Scientist: The target is HypA, an archaeal hydrogenase nickel incorporation protein, possibly just one domain of it: MDAKAVAAEIVQSAKEAAKKMHITTMTVEVGQFATISVPDLAKEIALLLPFSSVDIEEKKARVKCGCGFEGAPEIQTSGAEGTPDFSCPKCKKKYPQVLEGDSVELKDIEVE

The starting nanobody, numbered sequentially rather than by an antibody scheme, is: EVQLVESGGGLVQAGGSLRLSCVASGIIVENYIIAWYRQPPGNERDWVATIFSRVINYADSVKGRFTVSRDNAKNTLYLQMNSLEPEDTATYYCWDKQDKIWGQGTLVTVSS

The predicted pose of the binder on its target:
């Protein structure tokens, strides 16, 4: 994921939500499956909002498996082909449907 | 039955652009891990890009030149290829990681 492009989208969303008020703090969620450098994302946001604080939080991945399991997947560190290698912790089926944790999103802003 | 059908290949001069399509049936591409691969003449298949939920990852050799997109209404993936080089000459395939199904491929030839 491109940190500069993602930062631009998130800052634009924050400005729309702020309705011309000054953003004092913004909170960004980075999904566990989002392949982005958190330091680079923070740097790019700081360039766009130099007078605001940025807090970055991890959003845990959540999956739904055909076996009925819904929750955190097992994630293997040896992912290939640009995706993490993950499975259902209950039945071990690989690549259950991803419900959450696959994006970078604006969680909240504080304004004055 | 899962099927992936690539199209849009052809002959293009260096520096040109081309858009490939991968039309899927038997799956909903939005819920699947789909990748683009390419096989240069006489060589093995090389990974190009993967789309997985909202995350798109690219091989270093194509970053900034190739863009993957998805049209959920048409159940289709696209590969927009810009600034093409002779080294991009290959048969391009889409691949369903979950079902391990390949498309038939579409040939791209980039002349100097």

How does it sit?

Colleague: It has no reliable placement on the target. All structures and binding effects here are computed predictions, not laboratory measurements.

Scientist: What does N31A do in the binder's CDR1?

Colleague: Asn31 has no dependable contacts. The mutation is inferior by the score, so the baseline, our best design so far, stays. Without a settled pose, the cause is unclear.

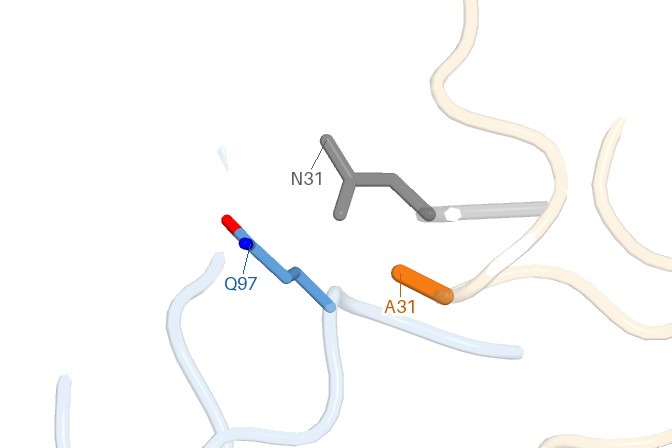
N31A near target Gln97, with old side chains gray, new ones orange and target residues blue. Throughout, dashed lines are the polar contacts of just the one model drawn; a bond that most other predictions lack is treated as absent in the text.

Scientist: And Q98H with K100Q, in CDR3?

Colleague: Neither old residue has a defined partner. The pair is a predicted gain and becomes the baseline. His98 hydrogen-bonds to the backbone of target Pro84 and packs against target Tyr95, while Gln100 makes no lasting contact. The histidine may anchor the loop, though neither mutation is tried alone.

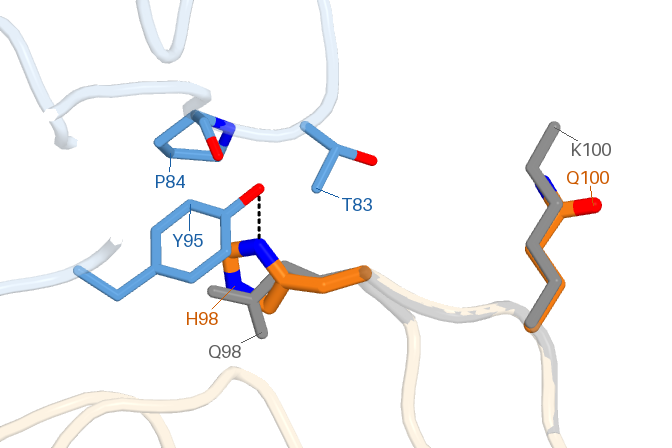
Q98H and K100Q near target Thr83, Pro84 and Tyr95, with the old binder overlaid on the new pose.

Scientist: What about K97I, next door?

Colleague: Lys97 rests against target Thr83. Isoleucine is predicted to weaken binding greatly, and the pose becomes uncertain. Lysine's long, flexible chain may fit where a branched one cannot.

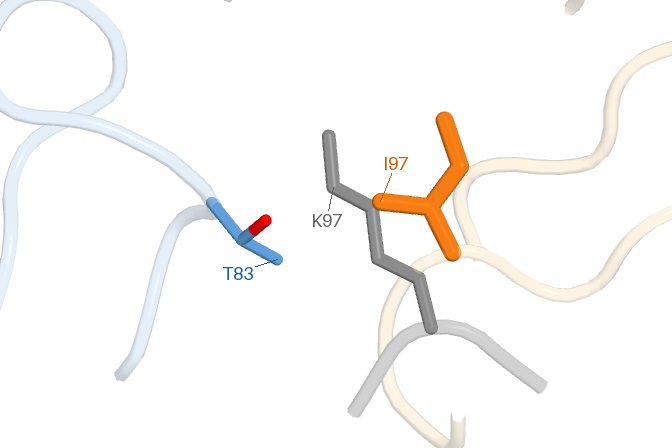
K97I beside target Thr83.

Scientist: Y32L, in CDR1?

Colleague: Tyr32 packs against target Tyr95. The result is a large predicted loss, with no settled pose. Leucine probably cannot reproduce the broad contact between aromatic rings.

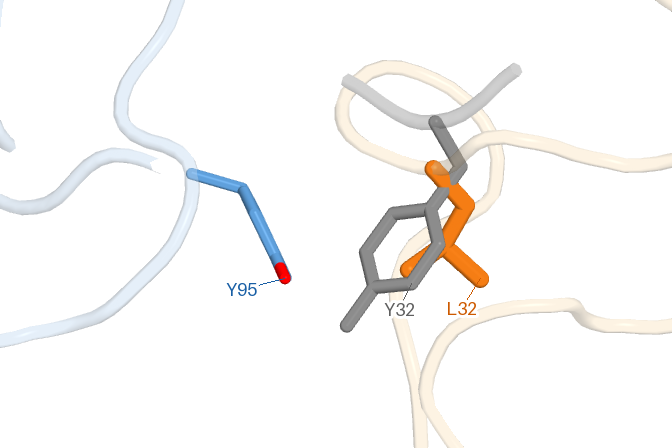
Y32L beside target Tyr95.

Scientist: How do K97Y and H98E fare together?

Colleague: Lys97 touches target Thr83, and His98 meets target Pro84 and Tyr95. This variant is far inferior by the score and cannot be placed reliably. Losing either residue's contacts could explain it.

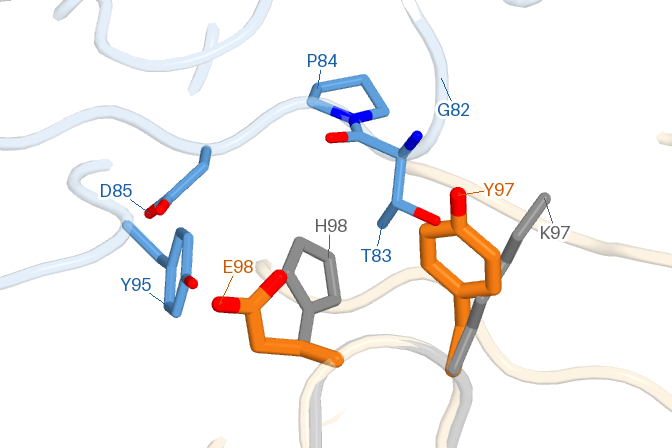
K97Y and H98E overlaid on the baseline pose, near target Thr83, Pro84 and Tyr95.

Scientist: What happens in CDR2 with F52H and N57K?

Colleague: Phe52 lies against target Phe33, Phe86 and Val98, and Asn57 against target Met1. We expect a much weaker binder, with no clear pose. Polar histidine may suit that hydrophobic patch poorly, but the lysine could also be responsible.

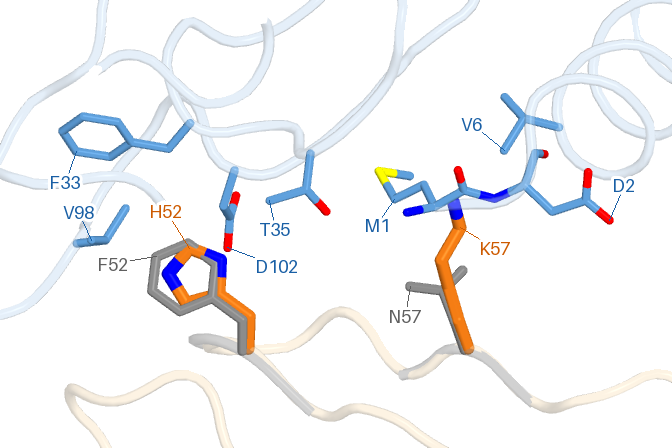
F52H and N57K overlaid on the baseline pose, near target Met1, Phe33 and Val98.

Scientist: And V55L in the same loop?

Colleague: Val55 touches target Met1 and Asp102. Leucine is predicted to strengthen binding greatly and is carried forward. It keeps those partners and adds target Phe33, Ala34 and Ser103, probably through its longer reach. The pose shifts too: binder Arg54 forms a salt bridge with target Glu105, binder Trp47 meets target Glu81, and binder Lys97 reaches target Tyr95, while binder Asn57 leaves target Met1.

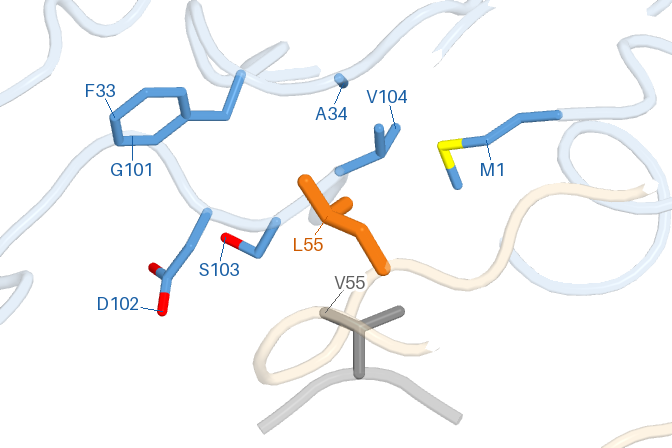
V55L among target Met1, Phe33, Ala34, Asp102 and Ser103.

Scientist: What does the round with A35V and F52D show?

Colleague: Ala35, in CDR1, grazes target Thr83, while Phe52 contacts target Phe33, Pro84, Phe86 and Val98. The predicted loss is large, leaving no dependable pose. Burying a charge among nonpolar residues is probably costly, although valine's effect is not separated.

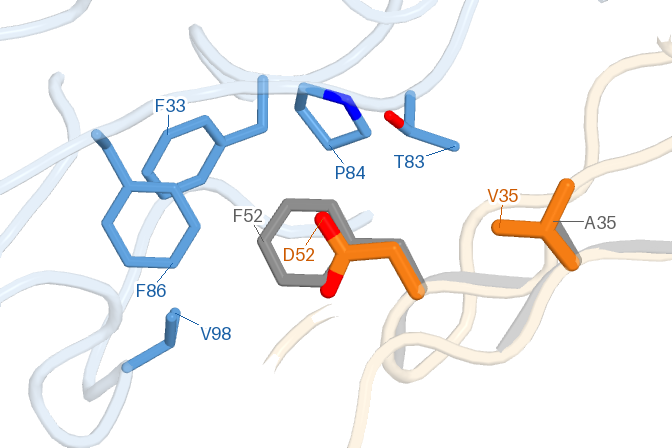
A35V and F52D overlaid on the baseline pose, near target Phe33, Thr83 and Phe86.

Scientist: F52W with S53R?

Colleague: Phe52 covers that same patch, and Ser53 hydrogen-bonds to target Asp102. Together the mutations are predicted to weaken binding sharply, and the placement becomes unreliable. Both add bulk, so either might crowd the interface.

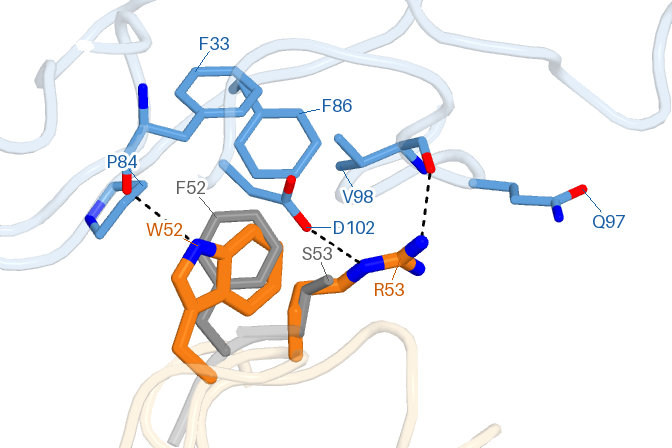
F52W and S53R near target Phe33, Phe86 and Asp102.

Scientist: How about L55Y?

Colleague: Leu55 nestles among target Met1, Phe33, Ala34, Asp102 and Ser103. Tyrosine is far inferior by the score, with no stable pose. The space seems to fit leucine better than either the smaller valine or a large ring.

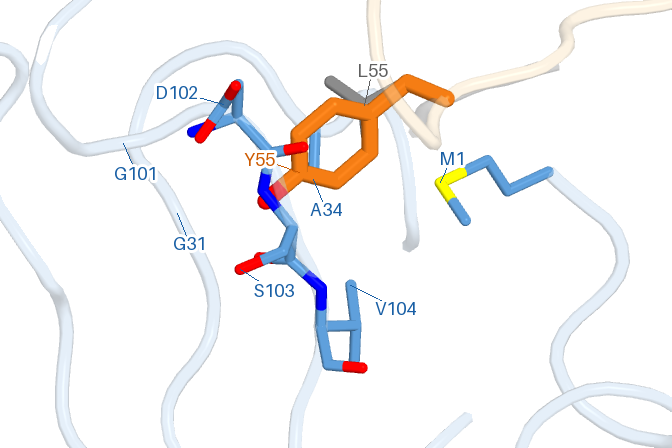
L55Y overlaid on the baseline pose, near target Met1, Ala34 and Asp102.

Scientist: And its neighbour, I56T?

Colleague: Ile56 only brushes target Met1. This is a predicted gain and the new baseline. Thr56 touches just as lightly, but binder Asn57 gains a hydrogen bond to the backbone of target Ala80, and Leu55 loses target Ser103. The benefit may be indirect, through a small loop adjustment.

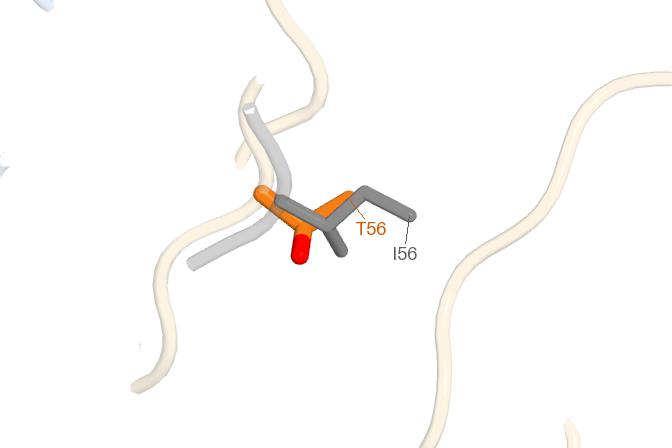
I56T, with no target residue close enough to draw.

Scientist: What about F52Y with K97H?

Colleague: Phe52 sits on its hydrophobic patch. Lys97 now hydrogen-bonds to target Thr83 and the Pro84 backbone, and packs against target Tyr95. A much weaker binder is expected, without a clear pose. Either a buried hydroxyl or the loss of lysine's bonds could be the cause.

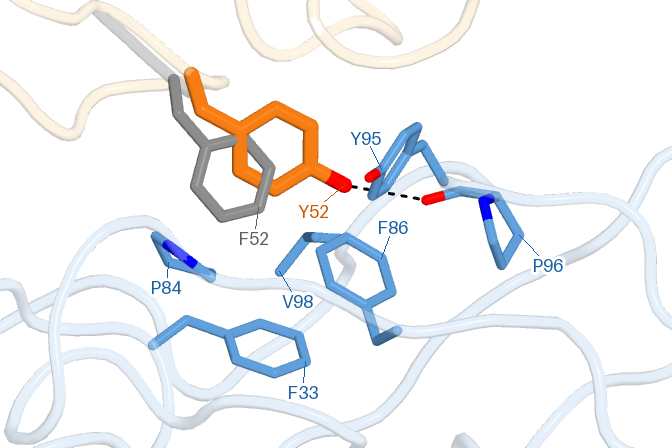
F52Y near target Phe33, Pro84, Phe86 and Val98.

Scientist: And N57F?

Colleague: Asn57 hydrogen-bonds to target Thr35 and the backbone of target Gly79 and Ala80. The mutation brings a large predicted loss and an uncertain pose. Phenylalanine's ring is bulkier and cannot make those bonds, which probably explains it.

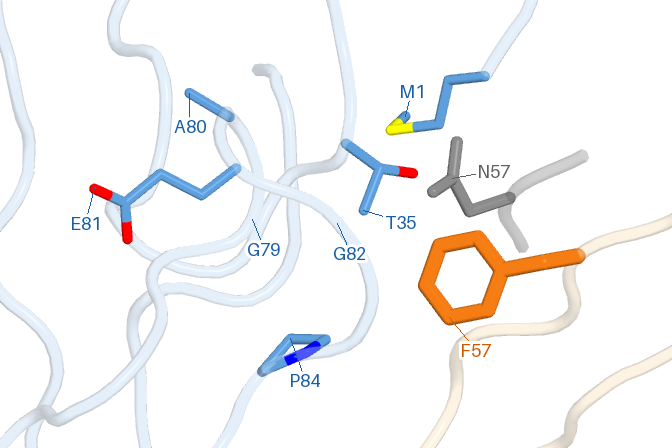
N57F near target Thr35, Gly79 and Ala80.

Scientist: What does F52W do alongside Y58E?

Colleague: Phe52 contacts target Phe33, Pro84, Phe86 and Val98, while Tyr58, also in CDR2, has no consistent partner. The pair is superior by the score and becomes the baseline. Trp52 keeps all but Val98, Glu58 skims target Met1 and Asp2, and binder Ile33 loses target Phe86. These contacts don't explain the gain. Still, tryptophan fits here, hinting that S53R was the earlier problem, albeit on a different baseline.

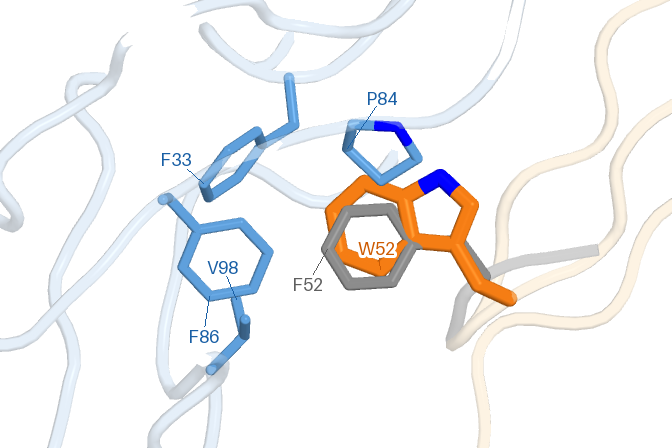
F52W near target Phe33, Pro84, Phe86 and Val98.

Scientist: I33F with E58M?

Colleague: Binder Ile33, in CDR1, packs against target Thr83, Pro84 and Tyr95, and Glu58 has only its glancing contacts. Binding is predicted to weaken greatly, with no reliable pose. The ring may overfill isoleucine's space, though methionine could contribute.

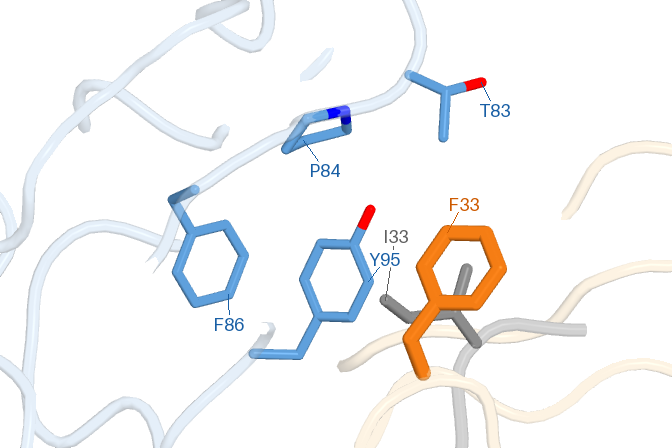
I33F near target Thr83, Pro84 and Tyr95.

Scientist: What about W52I with L55W?

Colleague: Trp52 touches target Phe33, Pro84 and Phe86, and Leu55 touches target Met1, Phe33, Ala34 and Asp102. The variant is far inferior by the score, and its pose is unresolved. Plausibly one site is underfilled and the other overfilled.

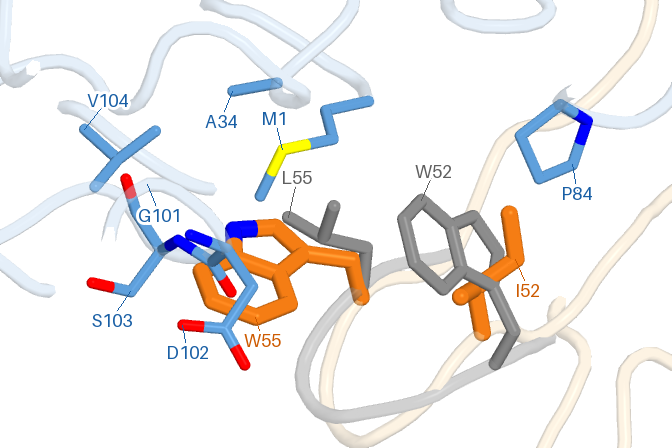
W52I and L55W overlaid on the baseline pose, near target Met1, Pro84 and Asp102.

Scientist: And W52D alone?

Colleague: Trp52 has those same nonpolar partners. Aspartate is a large predicted loss and leaves no settled pose. This isolated mutation supports the inference that a small, charged side chain cannot serve that patch.

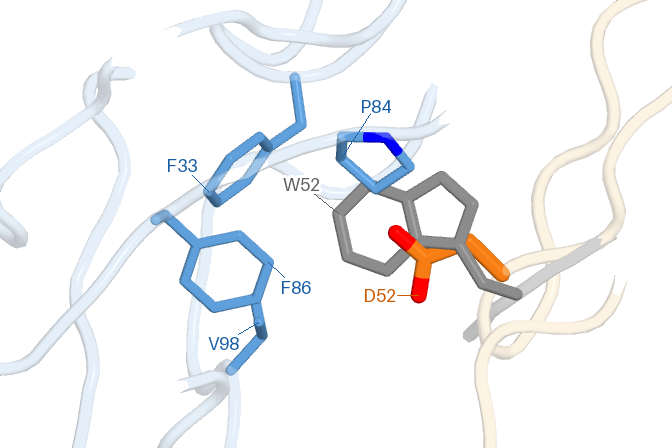
W52D overlaid on the baseline pose, near target Phe33, Pro84 and Phe86.

Scientist: Which design is best overall?

Colleague: The one carrying F52W, V55L, I56T, Y58E, Q98H and K100Q. It is expected to be a much stronger binder than the start, and its interface is confidently predicted. Its sequence is: EVQLVESGGGLVQAGGSLRLSCVASGIIVENYIIAWYRQPPGNERDWVATIWSRLTNEADSVKGRFTVSRDNAKNTLYLQMNSLEPEDTATYYCWDKHDQIWGQGTLVTVSS

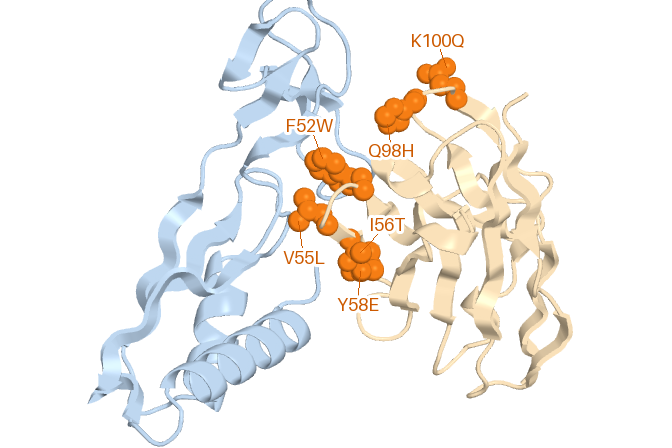
The final complex, target pale blue and binder pale orange, with side chains that differ from the start as orange spheres.

Scientist: So what does this target want from a binder?

Colleague: The predictions favor a closely fitted CDR2: tryptophan or phenylalanine at 52 against target Phe33, Pro84 and Phe86, and leucine at 55 by target Met1 and Ala34. Polar residues surround these. Binder Ser53 bonds to target Asp102, Arg54 pairs with target Asp102 and Glu105, and Asn57 bonds to target Thr35 and nearby backbone. Threonine is preferred to isoleucine at 56.

Binder Ile33, Lys97 and His98 hold the surface formed by target Thr83, Pro84 and Tyr95, with binder Trp47 and Thr50 meeting the loop around target Gly82. The predictions favor keeping Tyr32 and Lys97, and avoiding aspartate at 52 and bulky rings at 55 or 57.